# A minibinder against a CARD domain-containing protein

The target was a CARD domain-containing protein from Percomorphaceae.

Target sequence: MLRLSESSSASSESAGAAGGSKTAGGEDFVDKHRVQLIQRVSNIAPILDELQDKKVIEQEQYDKIRALPISQDRMRELYSGPLKASAASCKEIFYDSLLAHEIFLVEDLSKKGESPK

Starting binder: SERERRRVFKKYERLLMLVLYLIRKGMMSEDKLEELLNYLRERISPREFEYLKEFIVREYMEFERERYRRRLSQ

Here is the predicted structure of the unmutated complex.
Amino acid sequence: MLRLSESSSASSESAGAAGGSKTAGGEDFVDKHRVQLIQRVSNIAPILDELQDKKVIEQEQYDKIRALPISQDRMRELYSGPLKASAASCKEIFYDSLLAHEIFLVEDLSKKGESPK
Amino acid sequence: SERERRRVFKKYERLLMLVLYLIRKGMMSEDKLEELLNYLRERISPREFEYLKEFIVREYMEFERERYRRRLSQ
């Protein structure tokens, strides 16, 4: 197995770069694929941890979602609660976390978005 | 062979783009990289895997090297 440096934690500086708008891809993706993401995301726990750390969801919201026993219901509550009226930047954070923990699902859904008429 | 590598990269182009995105955002940890590579090893042919592994590991190492160099220049 490949051994790489463990200290590759994301630099907050590069995440905050003002050089370009990065809201188009992530927000559109999570809004467009809401139903499929609710149905198919199973690795939600680390996503919730990151969303709380980045202040996308608050402790009360985190606790409420975690109390639900079924991944689909956790995803529904995430979408109907904290994500319902969230800013584009919050949805971008959600997209990045989703990609980090469900990359093959994101890849599959991105292929569906590519089918032009 | 070069022709075969190009075919494999084209076949997995979307996956590679997403992996590069994560690497460049600094969101690819060593543990996550190992998990990704293990997952791919189980699902694609060994030949395809070797081409993808070589590329992904190289890009990850280049990012780590740039991050380290940037820290030294501060």

Every structure and outcome described here came from computational prediction, and none was measured in a laboratory.

## The first helix and the adjoining loop

Trial 1, L15→K/V19→T/E34→K, was predicted to diminish binding greatly relative to the starting design. Binder L15, on the first helix, had rested against target I103, F104 and E107, while binder V19 grazed I103 and binder E34 had no lasting contact. After the edits, the binder could not be placed reliably on the target. Putting charged and polar groups against two hydrophobic side chains was a plausible cause, although the edits were not tested separately.

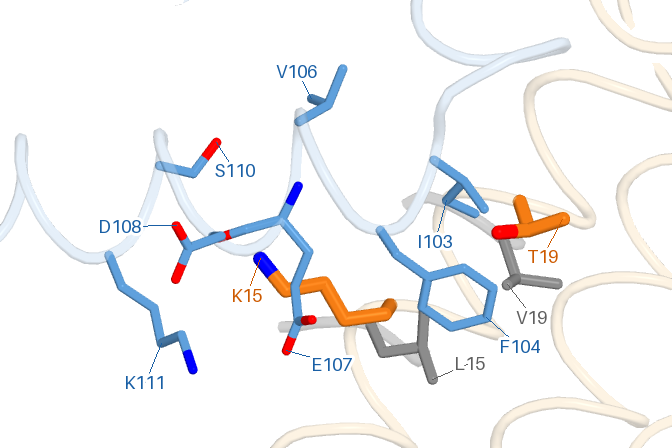
L15→K/V19→T near target I103, F104 and E107, with old side chains in gray, new ones in orange and target residues in blue. These views use one predicted model apiece and draw its polar contacts as dashes; the text goes by what most predictions agree on, which may be fewer bonds.

Trial 2 made M27→R/N38→E, which was also predicted to diminish binding sharply. Binder M27, in the loop after the first helix, had lain against target D96, and binder N38 had no regular partner. An arginine might seem suited to a nearby aspartate, but the variant had no dependable bound arrangement, so contacts could not explain the loss.

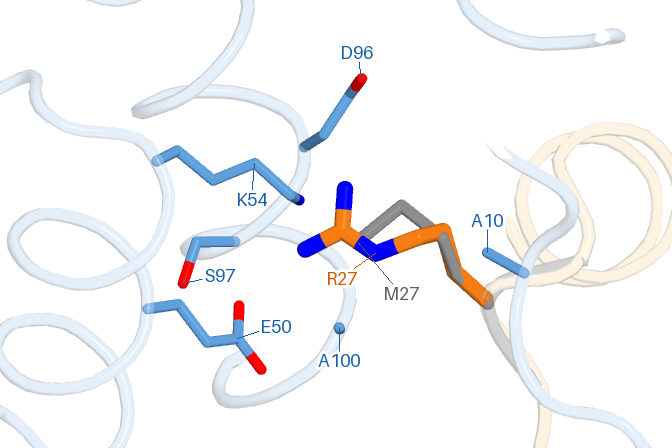
M27→R among target E50, D96, S97 and A100.

In trial 3, Y39→F/Y60→W/E64→Y was predicted to diminish binding. On the binder's second helix, F39 met target F104 as the tyrosine had, and positions 60 and 64 on its third helix had no steady partners before or after. The binder shifted, however, and its L15 lost touch with target E107. Either the missing hydroxyl or the larger third-helix side chains could have been responsible.

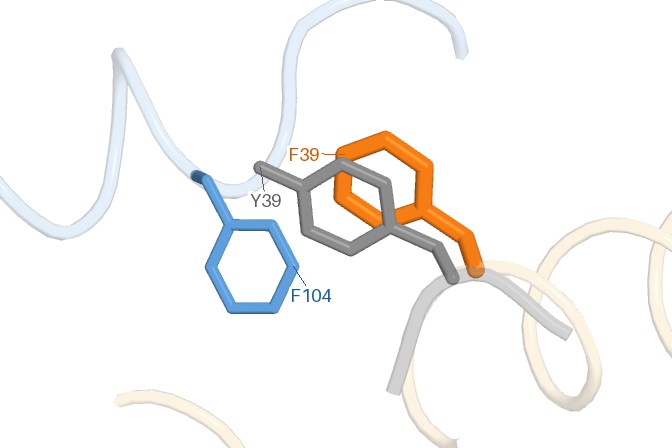
Y39→F beside target F104.

Trial 4, R14→G/L18→E/M28→R, was predicted to diminish binding severely. Binder R14 had stretched along target E107, S110 and K111 to a salt bridge with E114. Binder L18 had nestled among target L99, I103, V106 and E107, whereas binder M28 had no consistent contact. No convincing complex emerged. A carboxylate probably suited the largely nonpolar site at position 18 poorly, especially beside another glutamate, and glycine may also have loosened the helix.

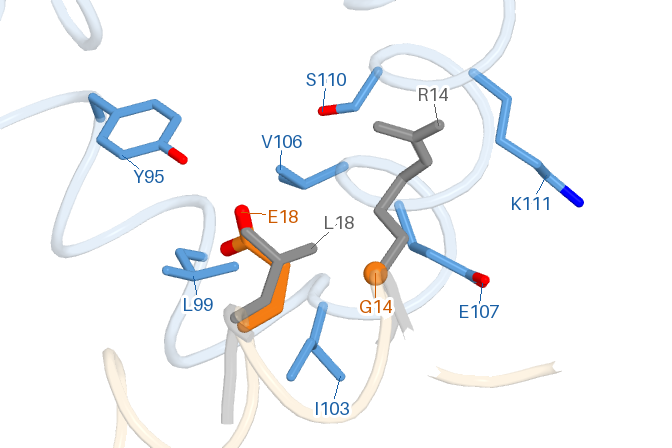
R14→G/L18→E facing target L99, I103, V106, E107 and K111.

Trial 5 combined M27→R/K32→R/N38→E and was predicted to diminish binding greatly. Binder R27 kept the contact with target D96 and formed salt bridges to it and E92. Binder R32 traded the lysine's hydrogen bond to the backbone of target A100 for a salt bridge with target E50, but approached the like charge of target K54. The binder moved, gaining contacts that included a hydrogen bond from its E35 to target H101. Meanwhile, its R14 left target S110, its L15 left target E107, and its Y21 lost a hydrogen bond to target D96. The new ion pairs apparently did not compensate for a disturbed first helix.

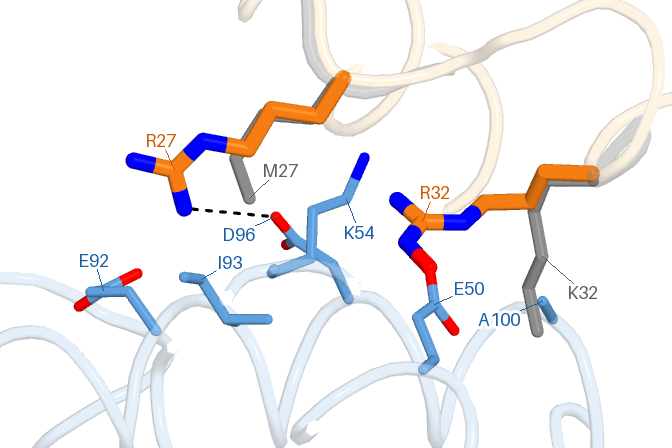
M27→R/K32→R with target E50, K54, E92, D96 and A100.

## The polar edges of the interface

In trial 6, R14→P/N38→E/Y68→E was predicted to diminish binding steeply. Of these binder residues, only R14 had held steady contacts, including the salt bridge to target E114, and the variant's placement was uncertain. Proline lacks the backbone hydrogen that helical bonding needs and may have distorted the first helix, though the added glutamates could also have contributed.

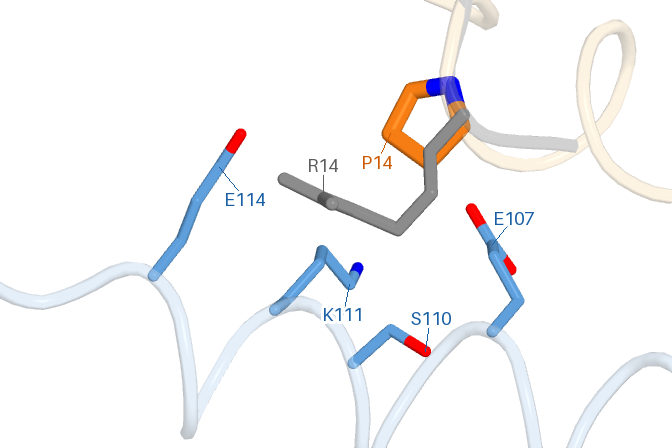
R14→P opposite target E107, S110, K111 and E114.

Trial 7, R14→N/Y21→R/S29→T, was predicted to leave binding about unchanged, and the start remained the best design so far. In a shifted pose, binder N14 only brushed target E107 and K111 and made no salt bridge. Binder R21 still lay against target Y95 and L99, replacing the tyrosine's hydrogen bond to D96 with salt bridges to target E92 and D96. Binder position 29 stayed uninvolved. Either gains at one edge offset losses at the other, or the arginine at position 14 mattered less than its contacts suggested.

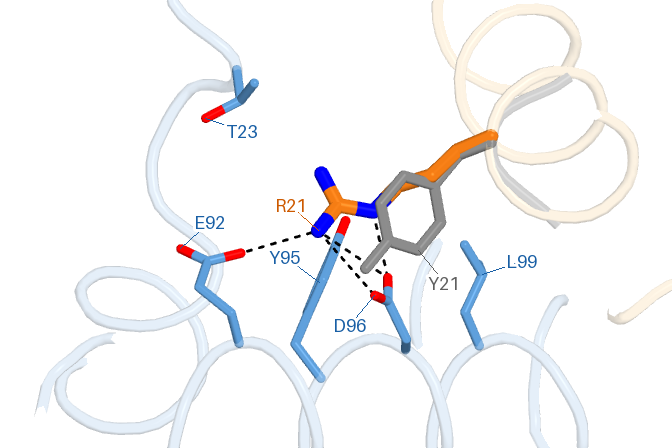
Y21→R beside target E92, Y95, D96 and L99.

Trial 8 introduced R14→V/M27→R/K32→N and was predicted to diminish binding greatly. The original side chains had reached target E114, D96 and A100, respectively, so both edges were altered at once. The variant gave no trustworthy complex, and the loss could not be assigned to one edit.

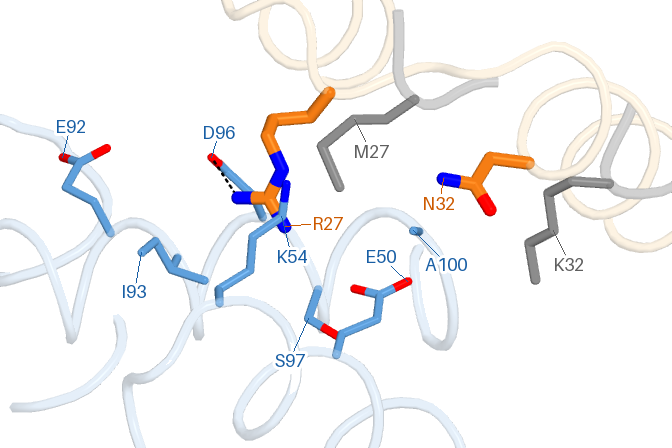
M27→R/K32→N near target E50, D96 and A100.

The edits of trial 9, K25→Y/E30→R/V57→L, were predicted to diminish binding sharply. Binder K25 had formed a salt bridge with target D96, while binder E30 and V57 had no stable partners on the target. Afterward the binding position was poorly defined. Tyrosine could not supply the lysine's positive charge, which offered one explanation, but the charge reversal at position 30 might also have mattered.

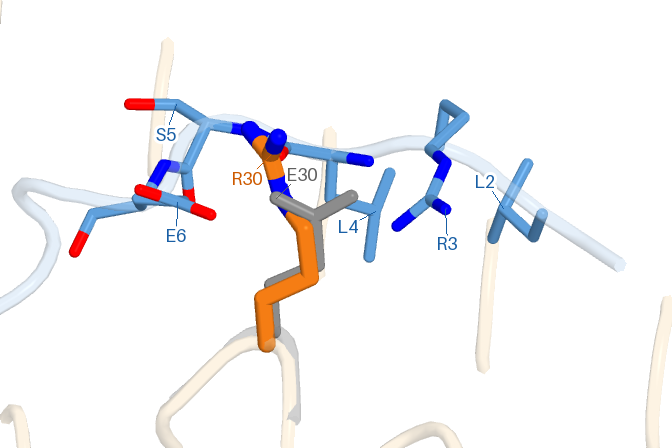
E30→R with target L2, R3, L4, S5 and E6.

Trial 10, R14→S/Y21→N/G26→W, was predicted to diminish binding severely. Binder R14 had bridged to target E114, and binder Y21 had spanned target Y95, D96 and L99, but no reliable arrangement survived the edits. Asparagine was probably too short to cover a surface that tyrosine and arginine both reached. Binder G26 had no steady target contact, though a tryptophan there may have strained the loop.

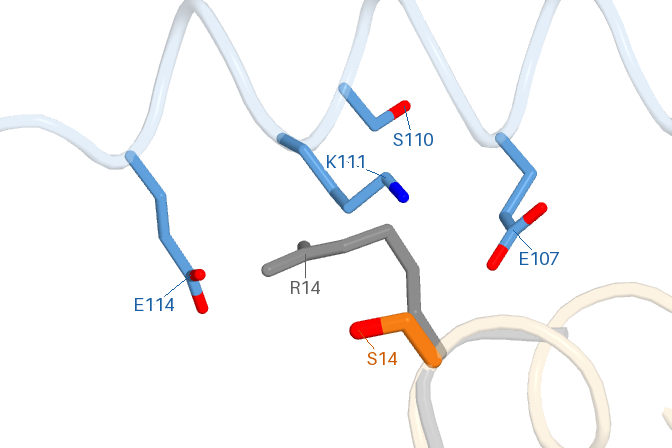
R14→S near target E107, S110, K111 and E114.

## Around target F104

Trial 11 paired M27→R/L36→V and was predicted to diminish binding. The binder shifted, and its residue 27 left target D96 for a salt bridge with target E50. Binder V36 still touched target F104, as the leucine had. The redirected loop residue could have accounted for the decline, as could valine's shorter reach and weaker preference for helices.

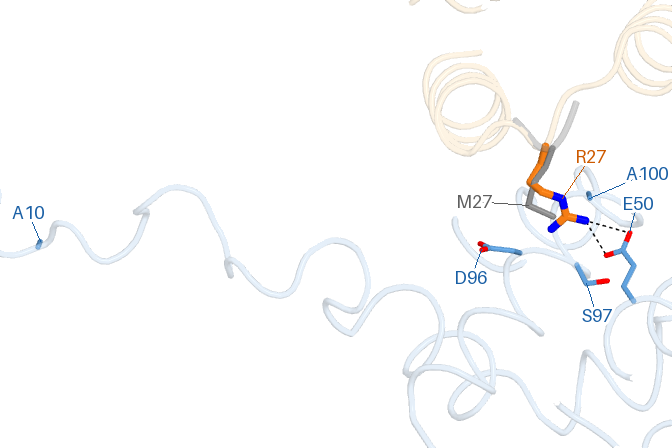
M27→R with target E50, D96, S97 and A100.

In trial 12, L15→N/R67→S was predicted to diminish binding greatly. Binder R67 had no lasting contact, whereas binder L15 had covered target I103 and F104, and the variant could not be positioned with confidence. As in trial 1, a polar replacement for this leucine accompanied a large loss, suggesting that the patch needed a hydrophobic partner.

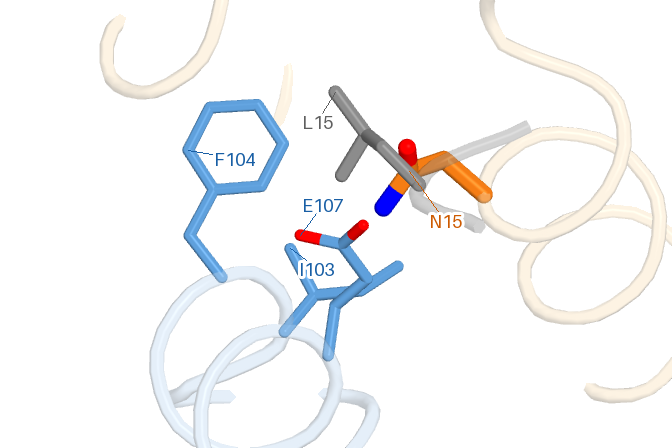
L15→N facing target I103, F104 and E107.

Trial 13, E35→Q/Y39→R, was predicted to boost binding, and both edits were carried forward in the new best design so far. Binder position 35 had no steady contact in either form. Binder R39 took over the tyrosine's place against target F104, and a shift in pose brought binder R43 onto the same residue. Arginine can lay its aliphatic stem or cationic head against an aromatic ring, which may have helped. Both edits also made the binder more positive opposite an acidic surface, and neither could be credited alone.

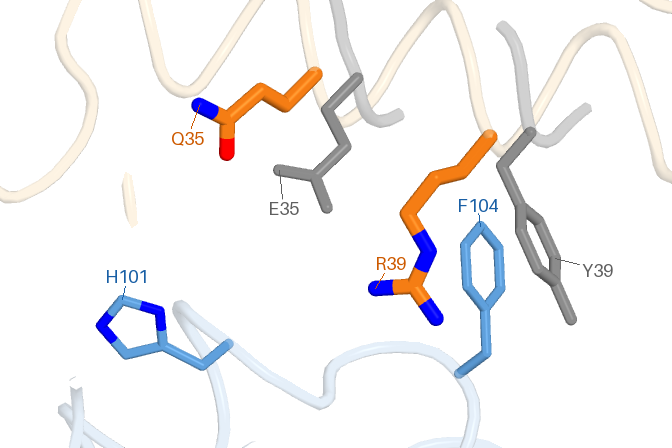
E35→Q/Y39→R near target H101 and F104.

Trial 14 added R14→Y/L15→I to that design and was predicted to diminish binding steeply. Binder Y14 retained contact with target E107, S110 and K111, exchanging the salt bridge to E114 for a hydrogen bond to S110. Binder I15 kept the leucine's partners, but the pose changed and binder L18 parted from target V106. These modest changes did not fully explain so large a loss, although the bulky ring or isoleucine's branching near the backbone may have altered how the helix sat.

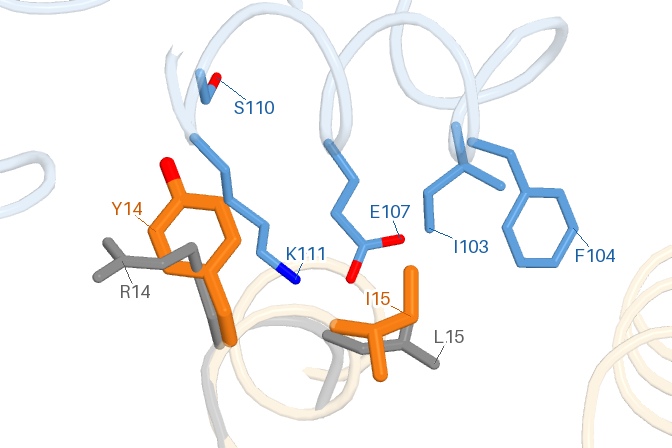
R14→Y/L15→I against target I103, F104, E107, S110 and K111.

Trial 15, K32→Q/L40→D, was predicted to diminish binding greatly. In the best design so far, binder K32 had formed a salt bridge with target E50, and binder L40 had pressed against target F104. In the shifted variant, Q32 merely skimmed target A100 and H101, and D40 hardly reached the phenylalanine. A short, charged aspartate was probably a poor neighbor for that ring, and the lost ion pair may have added to the cost.

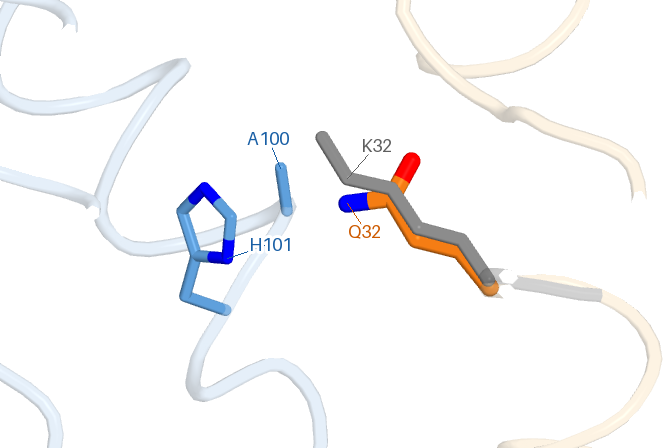
K32→Q beside target A100 and H101.

## The flanks of the hydrophobic patch

In trial 16, M27→R/K32→L/L33→F was predicted to diminish binding. Binder R27 turned the contact with target D96 into a salt bridge. Binder L32 gave up the lysine's ion pair and lay against target E50, A100 and H101, while binder position 33 remained unengaged. As the pose moved, new contacts included binder K25 with target E92 and binder I44 with target F104. However, binder L18 lost target V106, and binder Y21 lost both its packing and its hydrogen bond with target D96. Again, gains elsewhere seemed not to repay losses along the first helix.

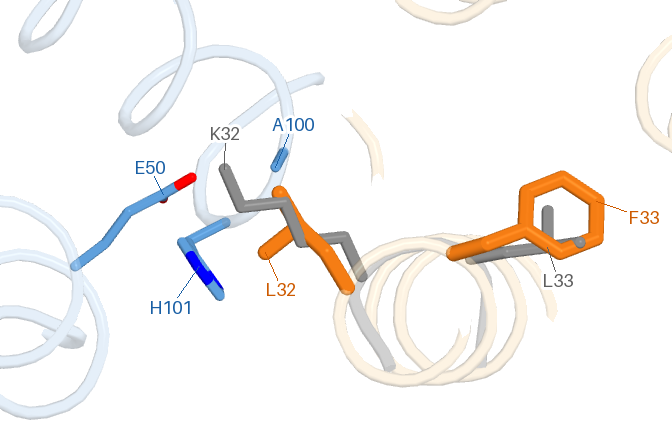
K32→L/L33→F near target E50, A100 and H101.

Trial 17, R14→V/L16→I/E59→Q, was predicted to boost binding, and its edits were kept. In an adjusted pose, binder V14 rested on target E107 and K111, without the arginine's contact to S110 or salt bridge to E114. Binder positions 16 and 59 had no steady target contact before or after. The salt bridge thus appeared dispensable, but the contacts did not explain the gain. The same valine had accompanied a large loss in trial 8, so the surrounding edits evidently mattered.

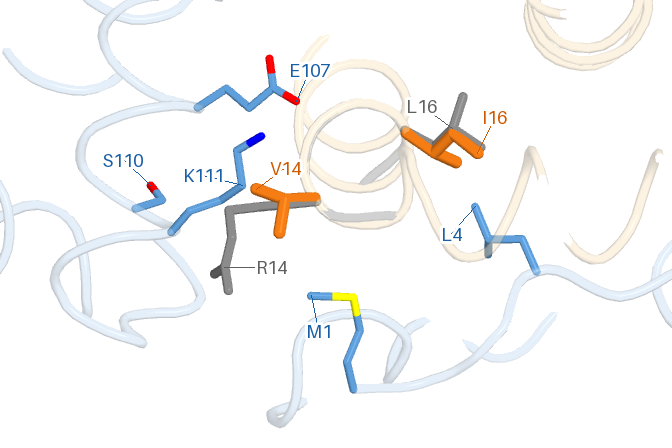
R14→V/L16→I with target E107, S110, K111 and, from the start of the target chain, M1 and L4.

## What the target favored

The best design overall came from trial 17 and carried R14→V/L16→I/E35→Q/Y39→R/E59→Q. Together, these edits were predicted to boost binding greatly over the start, with a confidently modelled interface.

Final binder: SERERRRVFKKYEVLIMLVLYLIRKGMMSEDKLEQLLNRLRERISPREFEYLKEFIVRQYMEFERERYRRRLSQ

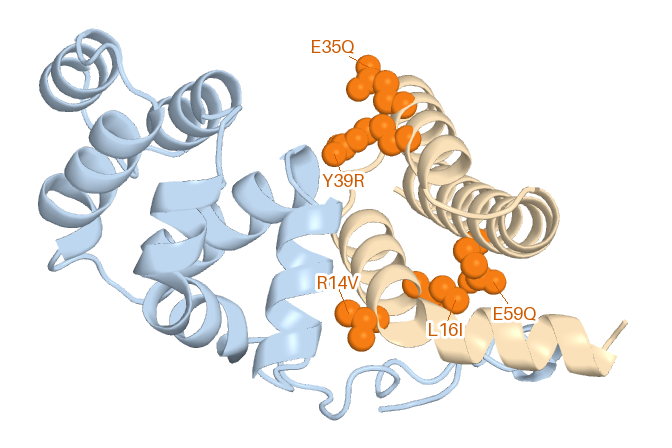
The whole final complex, with the target in pale blue, the binder in pale orange and side chains that differ from the start as orange spheres.

The predictions favored a hydrophobic center, with binder L15, L18 and L22 covering target L99, A100, I103, F104 and V106. Target F104 was further surrounded by binder L36, L40, R39 and R43. At one edge, target D96 was met by a hydrogen bond from binder Y21, a positive charge from K25 and packing from M27. Arginine also appeared tolerable at binder position 21. At the other edge, a compact valine sufficed at binder position 14.

The predictions disfavored designs with polar or charged replacements at binder positions 15, 18 or 40, glycine or proline at 14, a short side chain at 21, or no positive charge at 25. Every design containing M27→R, N38→E or a replacement for L15 or K32 also fared worse, although no edit was tested alone. Overall, the predictions favored keeping the first helix's leucines seated and target F104 well covered over adding salt bridges around the rim.